Fitting an antibody to a charged patch of the ISC1217 transposase

A surface that mixes acids, bases, hydrophobic side chains and exposed backbone poses an awkward chemical problem. A binder has to cover the greasy parts while compensating the polar groups for the water they lose, and a charge that suits one residue may repel its neighbor. The archaeal transposase ISC1217 presented such a surface, spread over helices and loops.

The target sequence, possibly a single domain of the protein, was: MRLLIMEDYFYLLEACVRCYNACKEDFESTVRMISEARGLDPEFTKRVLLSLKERYGSTERYRRLRAQLPEEFPL

The starting antibody Fv was: VH: QVQLQQSGPRLVRPSQTLSLTCAISGDSVTNGYASWNWIRQSPSRGLEWLGYTFYIGDWFNDYAVSVKSRITVNPDTSRNQFTLQLNSVTPEDTALYYCARYTYRSYFDYWGQGTLVTVSS VL: QSALTQPASVSGSPGQSITISCTGTSSDIGGYGAVSWYQQHPDKAPKVLLYYVNKLASGVSSRFSGSKSGNTASLTISGLQAEDQADYHCSSYDGKTGYVFGGGTKLTVL

Modelled complex:
């Protein structure tokens, strides 16, 4: 059994920031673009990203990366 | 190797609840790289995804729009299994039901053996 | 009605190549590039052949290949064999409705 660690979560948040900066699309489109680029299931990508606030929302790393994304993203 | 073993009744009356269980060996229902899905198959509609349960720090569910008001998919970590509950069934719910693992690489790689469920008076 | 459209049946002779199409919309195949294909023999569960349009699943013959153009994905089986006679299903992801499947294609090997 393999568990996700903090770096797995931030890997996808960083990908989200890079993808948004390149394309300026909405959250669902960004999830699809990350997933295609990384060879990932979009539901997996989405659930990892949606879990970040609950698990790591108090961290400075989260706050700095989140600030680079639109307020309407459900992160 | 991963194996999915299904169980549950094969005859359900209209308006009742269809309940099926999928037992997992060779993996964990809490595997954060996979989701645990129910899919059904009928001659008229082919394969139809119904919903999943998915553990990634917490439990998440998603369901097909066509059944969203009637379906629940629940994990059971102590028995390493997950269940389908479909409420208020009609003859239109008659189908061959599968459980399946969906990988983070975007495909269903392991399927249960299938359970043919008939909804009839 | 299935979300993805496949021909109901196709046929071919041993040694020939055949292609099965799978047509969706810009919200699934056209918008998200991941397409997977499943082979299903009678009374058996589906078995994955391809994922991400053209990548072979473990243990699957290279006689199976895949492609995509716009909203249409294609499965090609080269060197057709009797054991290829089965139903074939395509699948993709729609961000609003979830995972979607084609209606299935019955391949007959004559």
């Amino acid at each position: 059994m393999r568990l996700l660690i903090m770096e797995d979560y931030f890997y996808l948040l960083e990908a989200c920031v890079r993808c948004y900066n390149a394309c300026k699309e909405d959250f669902e489109s960004t999830v699809r673009m990350i997933s295609e680029a990384r060879g990932l299931d979009p539901e997996f990508t989405k659930r990892v990203l949606l879990s970040l606030k609950e698990r790591y929302g108090s961290t400075e790393r989260y706050r700095r990366l989140r600030a680079q994304l639109p307020e309407e993203f459900p992160l | 190797q991963v194996q999915l073993q299904q169980s549950g009744p094969r005859l359900v009356r209209p308006s009742q609840t269809l309940s099926l269980t999928c037992a997992i060996s060779g993996d964990s229902v809490t595997n954060g790289y996979a989701s645990w899905n129910w899919i059904r198959q009928s001659p008229s509609r082919g394969l139809e995804w119904l919903g999943y349960t998915f553990y990634i720090g917490d439990w998440f569910n998603d369901y097909a729009v066509s059944v969203k008001s009637r379906i629940t998919v629940n994990p059971d970590t102590s028995r390493n299994q997950f269940t389908l509950q479909l409420n208020s069934v009609t003859p239109e719910d008659t189908a061959l039901y599968y459980c399946a693992r969906y990988t983070y690489r975007s495909y269903f790689d392991y399927w249960g053996q299938g359970t043919l469920v008939t909804v009839s008076s | 009605q299935s979300a993805l459209t496949q021909p109901a049946s196709v046929s071919g002779s041993p040694g020939q190549s055949i292609t099965i199409s799978c047509t969706g919309t810009s919200s699934d195949i056209g918008g998200y590039g991941a397409v997977s294909w499943y082979q299903q023999h009678p009374d058996k569960a589906p078995k994955v052949l391809l994922y991400y349009v053209n990548k072979l699943a473990s243990g699957v013959s290279s006689r199976f290949s895949g492609s995509k153009s716009g909203n249409t994905a294609s499965l090609t089986i080269s060197g057709l064999q009797a054991e290829d006679q089965a139903d074939y299903h395509c699948s993709s992801y729609d961000g609003k409705t979830g995972y979607v499947f084609g209606g299935g294609t019955k391949l007959t090997v004559l």

All structures and outcomes here were predicted by a model, not measured, and real binding may differ. Binder residues carry H: for the heavy chain or L: for the light chain, and target residues have no prefix. Numbering runs sequentially along each chain rather than following an antibody scheme. Each round was built on and compared with the current lead, the best design up to that point.

Round 1 combined H:I56T, H:S106R and L:Y93K and was predicted to be damaging. In the starting design, H:I56 in CDR-H2 lay against L4, Y9, R47 and V48, H:S106 in CDR-H3 hydrogen-bonded to the D41 backbone, and L:Y93 in CDR-L3 touched P42 and bonded to E43. The variant could not be placed reliably on the target. Lost hydrophobic surface or crowding beside D41 may have contributed, but no single replacement could be blamed.

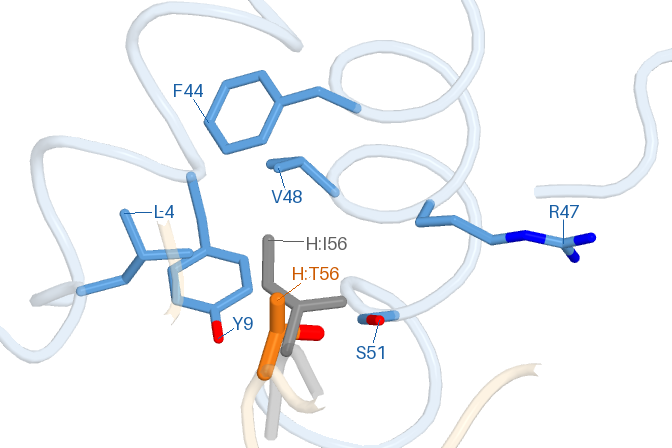
H:I56T laid onto the earlier pose near L4, Y9, R47 and V48, with the old side chain gray, the new one orange and target residues blue. Dashes in these pictures mark polar contacts in a single prediction; some don't hold up in repeat predictions, and the text doesn't count them.

Round 2 made the single replacement H:Y52F, which was predicted to be neutral. This CDR-H2 tyrosine had hydrogen-bonded to E43 and R47, whereas phenylalanine, lacking the hydroxyl, kept no consistent contact. The bonds apparently added little, as can happen when water serves the same partners equally well. The starting design remained the current lead.

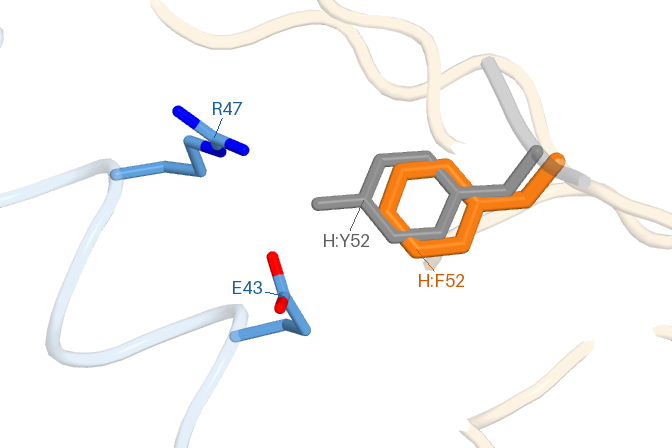
H:Y52F beside target residues E43 and R47.

In round 3, H:G32Q and H:F54M together ranked far higher. Glycine in CDR-H1 had only grazed L4 and F44, but glutamine rested on L4 and hydrogen-bonded to its backbone. In CDR-H2, flexible methionine kept the ring's contacts with F44 and R47 and added E43. New hydrogen bonds also joined H:Y33 to the R2 backbone, L:Y52 to the S35 backbone, and the L:S27 backbone to R32. A better hold on the target's N-terminal loop was a plausible cause, although the two replacements were not separated. Both were carried forward.

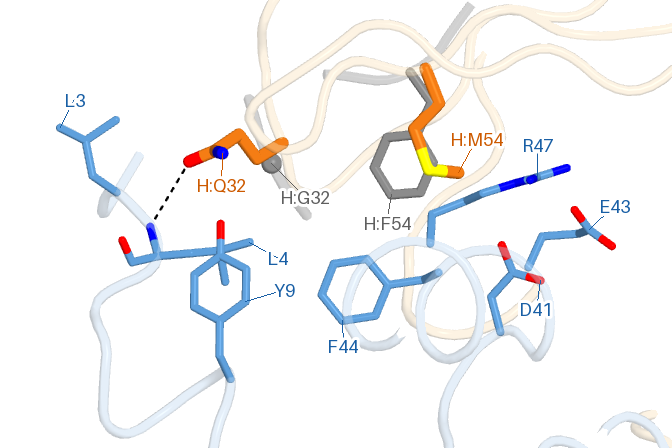
H:G32Q and H:F54M with L3, L4, E43, F44 and R47.

Round 4 introduced H:Y33E, H:T103K and L:Y99K, a set computed to be strongly unfavorable. H:Y33 in CDR-H1 had spread across M1, R2, L4 and F44, L:Y99 in CDR-L3 had hydrogen-bonded to D41, and H:T103 in CDR-H3 had just reached that same acid. No dependable complex emerged. Lysines near an aspartate might look attractive, but any attraction probably failed to repay the loss of two fitted rings.

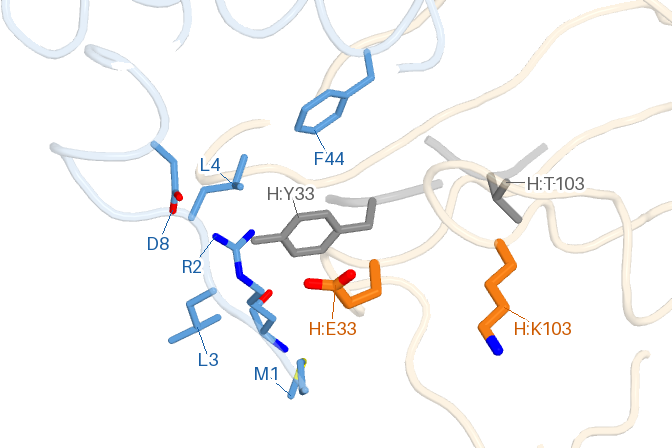
H:Y33E and H:T103K shown with M1, R2, L4, D8 and F44.

Round 5 brought H:Y102L, L:G33N and L:G95S, which were predicted to be beneficial. Asparagine in CDR-L1 met E36 and hydrogen-bonded to it, where glycine had hardly reached. Leucine in CDR-H3 gave up most of the tyrosine's contact with D41, while H:S106 gained packing and a hydrogen bond there. Serine in CDR-L3 stayed as marginal to E28 as glycine had been. Elsewhere, the H:I56 backbone gained a bond to S51, H:M54 left F44, and the bonds from H:Y33 to R2 and H:N61 to R47 disappeared. The new polar partners for E36 and D41 may have outweighed these losses. All three replacements entered the current lead.

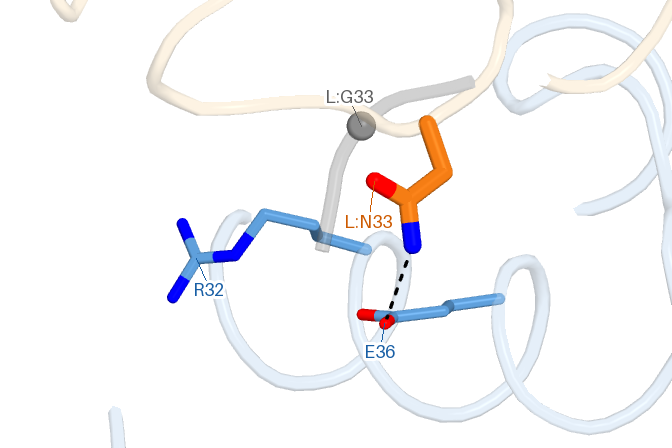
L:G33N near target residues R32 and E36.

With H:Y104H and L:Y52D, round 6 ranked far lower. H:Y104 in CDR-H3 had covered L40 and F44 while pairing its backbone with that of D41. L:Y52 in CDR-L2 had lain over E36, G39 and L40, bonding to the backbones of S35 and L40. The model found no convincing arrangement for the variant. Smaller, more polar side chains presumably covered L40 poorly, and aspartate may also have been repelled by E36.

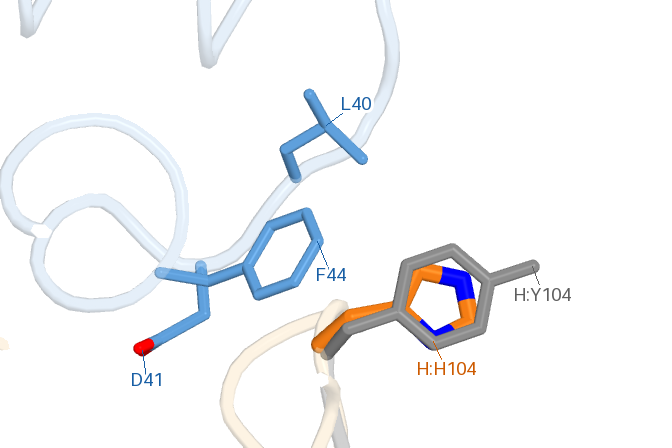
H:Y104H superimposed on the earlier pose, with L40, D41 and F44.

Round 7 tried H:L102H, H:R105Y and L:Y99N and was predicted to be highly deleterious. H:R105 in CDR-H3 had hydrogen-bonded to the backbones of R38 and G39, a job suited to arginine's several donors, whereas tyrosine only skimmed the loop. The shorter L:N99 lost the contacts with D41 and E43, and the bond from L:Y93 to E43 went too. Histidine, like leucine before it, scarcely met D41, so the contacts pointed more toward the other two replacements.

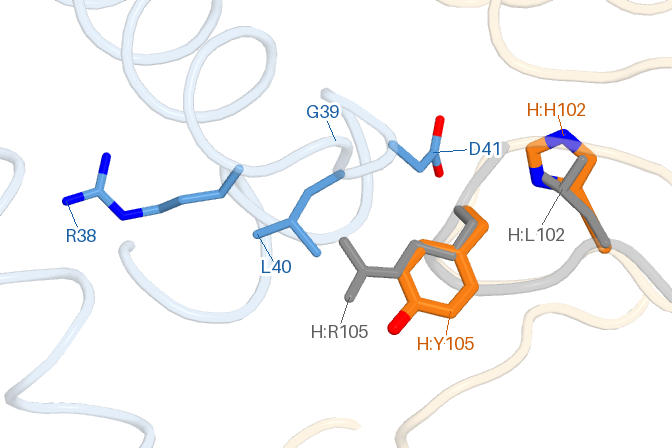
H:R105Y and H:L102H alongside R38, G39, L40 and D41.

H:F60Q, in round 8, was predicted to be tolerated, with no clear gain. Phenylalanine in CDR-H2 had leaned on R47, and glutamine preserved that contact while adding a hydrogen bond. Two bonds involving backbone appeared elsewhere and one vanished. An aromatic ring therefore seemed optional here, and the current lead was kept.

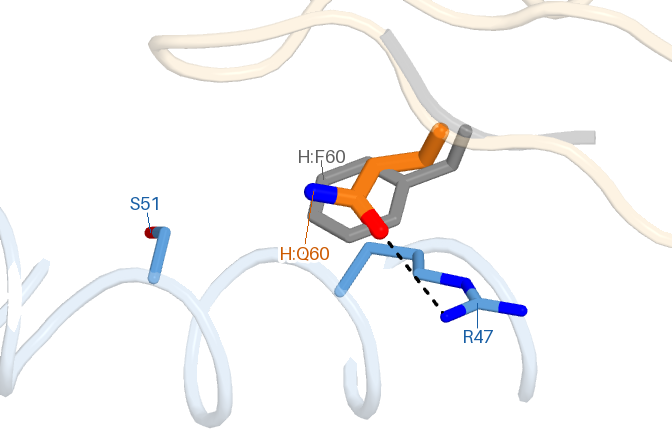
H:F60Q next to R47 and S51.

Round 9 tested H:Q32E, which was predicted to be advantageous. Glutamate retained glutamine's packing and hydrogen bond at L4, added contact with L3, and paired its own backbone with that of R2. Next door, H:Y33 gained a hydrogen bond to D8. Because the two side chains are nearly the same shape, the charge may have helped seat CDR-H1 against the N-terminal loop, although no salt bridge to R2 appeared. This variant became the current lead.

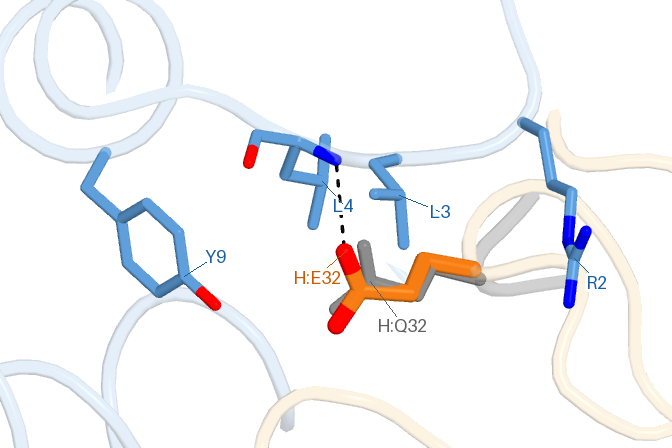
H:Q32E with R2, L3, L4 and Y9.

Round 10 joined H:S28D, H:E32I and H:M54L, and the result was predicted to be very harmful. Isoleucine touched R2, L3 and L4 but made neither of glutamate's hydrogen bonds, and H:Y33 lost its bond to D8. Leucine met R47 as methionine had, while aspartate in CDR-H1 lost serine's faint contact with R2. The pattern suggested that packing alone was insufficient along this loop, though the replacements were not tested separately.

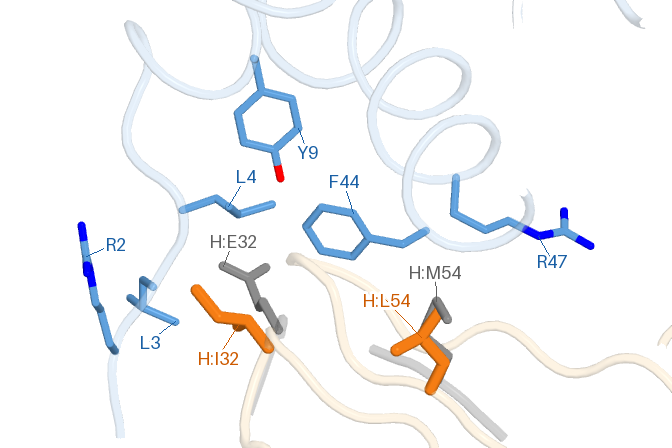
H:E32I and H:M54L among R2, L3, L4, F44 and R47.

In round 11, H:Y52H with L:Y93K was predicted to be harmless but no improvement, so neither was kept. Histidine lost the bonds to E43 and R47, echoing round 2. Lysine lay along P42 and E43 as tyrosine had and exchanged the hydrogen bond for a salt bridge, while L:Y99 slipped off E43. Its long hydrocarbon stem and charged tip apparently stood in for the ring and hydroxyl, making L:Y93K a less likely culprit in round 1.

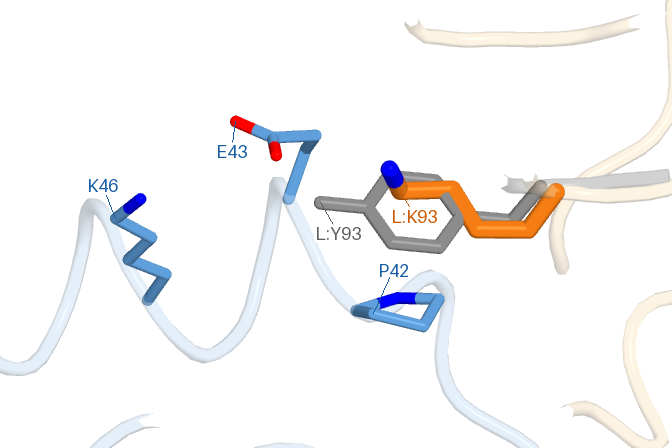
L:Y93K beside P42, E43 and K46.

Round 12 changed one residue, H:F60D, and was computed to be strongly unfavorable. The contact with R47 disappeared, and the new carboxylate sat near E43, which already had the framework acid H:D62 close by. Farther off, H:E32 lost both hydrogen bonds and H:I56 left Y9. Since glutamine had been tolerated, charge repulsion was a likelier explanation than removal of the ring.

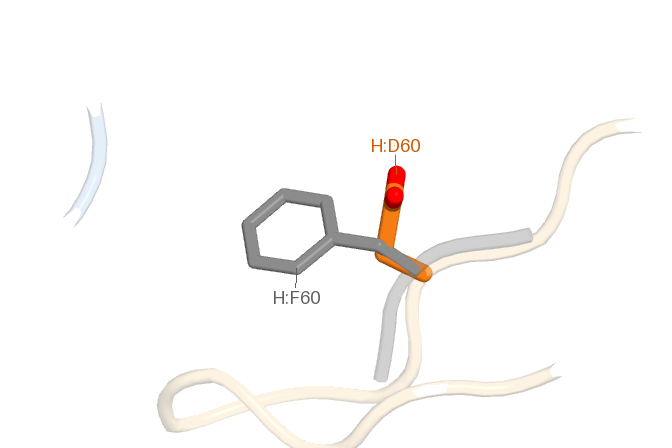
H:F60D with the old binder laid onto the new pose and no target residue near enough to be drawn.

Round 13 combined H:R105E, H:S106A and L:Y93D and ranked far lower. The original side chains had hydrogen-bonded to the R38 and G39 backbones, to D41 and to E43, respectively. The variant's position was too uncertain to yield contacts. Chemically, it removed three donor side chains and brought two acids toward carbonyls and carboxylates, a likely mismatch.

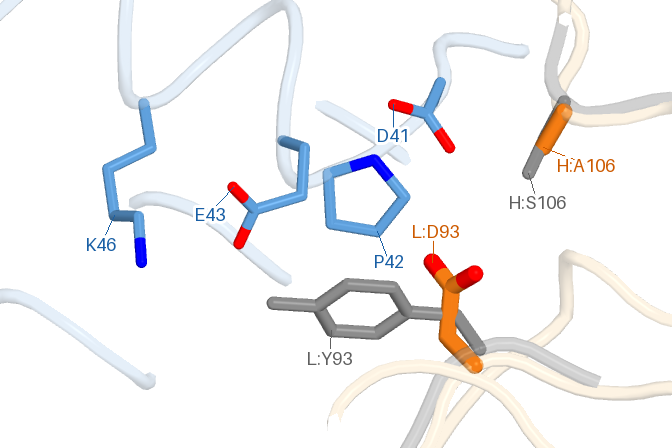
L:Y93D and H:S106A overlaid on the earlier pose, with D41, P42, E43 and K46.

H:E32Q, H:F60Q and H:Y104E made up round 14, which was predicted to be severely damaging. The first replacement undid the gain of round 9, and the second again bonded to R47. H:E104 kept the backbone pairing with D41 and the contact with F44, and even formed a salt bridge with R2, but it no longer covered L40. That loss probably added to the cost of the reversal, and the new salt bridge did not rescue the design.

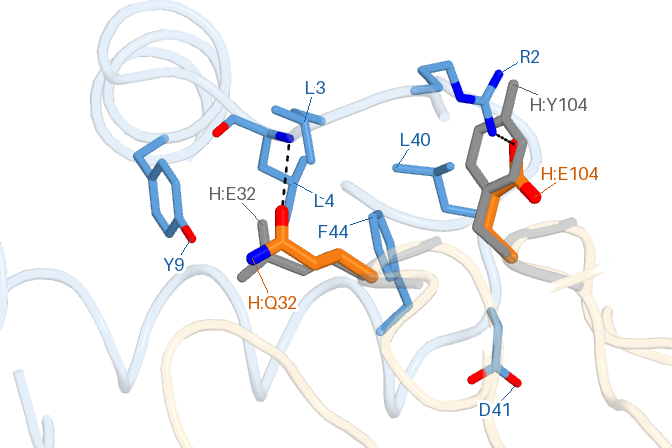
H:E32Q and H:Y104E with R2, L4, L40, D41 and F44.

Round 15 tested L:Y32S, which was predicted to be neutral and was not carried forward. The CDR-L1 tyrosine had rested on R32 and P42, whereas serine merely brushed E36. The L:N33 backbone gained a bond to E36, and H:F60 reached S51. Either these adjustments compensated or the ring had contributed little.

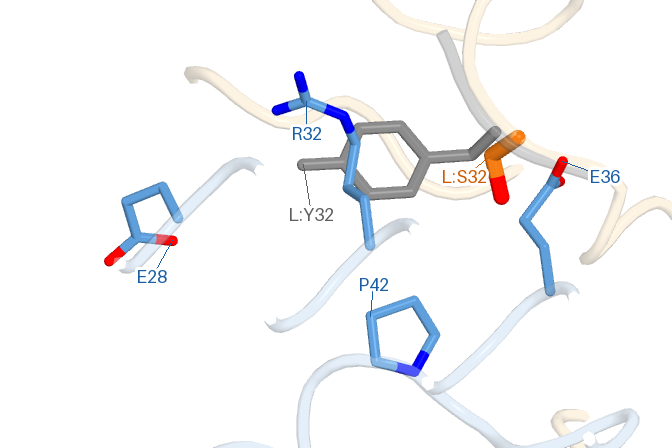
L:Y32S near E28, R32, E36 and P42.

Round 16 paired H:R105Y with H:S106I and was predicted to be highly deleterious. Tyrosine settled against L40 and isoleucine against D41, but the old side chains' hydrogen bonds to R38, G39 and D41 were gone. L:Y52 also lost its hold on L40. Covering these polar groups without bonding to them probably cost more than the packing returned.

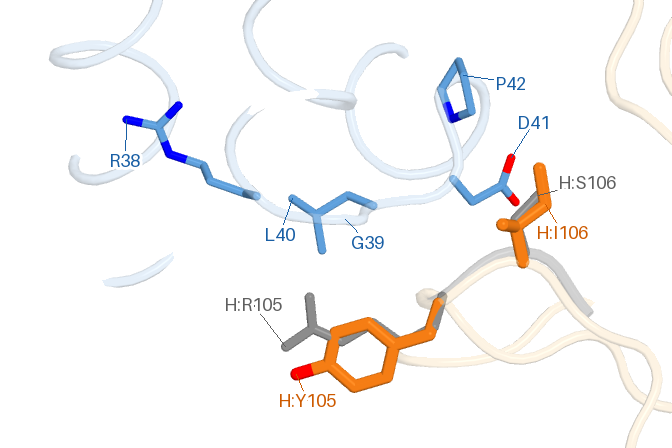
H:R105Y and H:S106I beside R38, G39, L40, D41 and P42.

The best design overall was the one from round 9, which differed from the start by H:G32E, H:F54M, H:Y102L, L:G33N and L:G95S. It ranked far higher than the start, and its interface was predicted with confidence.

Its sequence was: VH: QVQLQQSGPRLVRPSQTLSLTCAISGDSVTNEYASWNWIRQSPSRGLEWLGYTMYIGDWFNDYAVSVKSRITVNPDTSRNQFTLQLNSVTPEDTALYYCARLTYRSYFDYWGQGTLVTVSS VL: QSALTQPASVSGSPGQSITISCTGTSSDIGGYNAVSWYQQHPDKAPKVLLYYVNKLASGVSSRFSGSKSGNTASLTISGLQAEDQADYHCSSYDSKTGYVFGGGTKLTVL

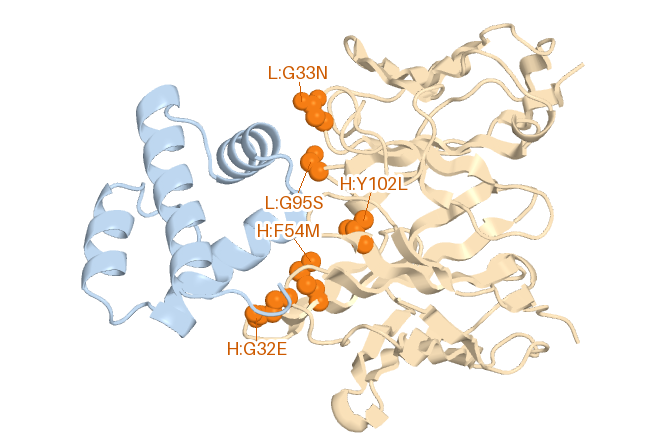
The whole final complex, with the target pale blue, the binder pale orange and the side chains that differ from the start as orange spheres.

Taken together, the predictions favored a binder that hydrogen-bonded to both target loops while covering the hydrophobic residues beside them. At the N-terminal loop, this meant glutamate at H:32, which outranked glutamine directly, and the ring of H:Y33. Around R38 to D41, it meant donors such as H:R105, the small H:S106 and L:Y99, with H:Y104 and L:Y52 over L40. Hydrophobic H:M54 and H:I56 near R47 and polar L:N33 near E36 completed the favored pattern. Most of these preferences came from grouped replacements and were therefore less certain individually.

The predictions left more freedom at H:52 and L:32, and accepted tyrosine or lysine at L:93 and phenylalanine or glutamine at H:60. They disfavored designs that put further acids near E43, exchanged the tyrosines over L4, L40 and F44 for smaller polar residues, or traded hydrogen bonds to the loops for hydrophobic bulk.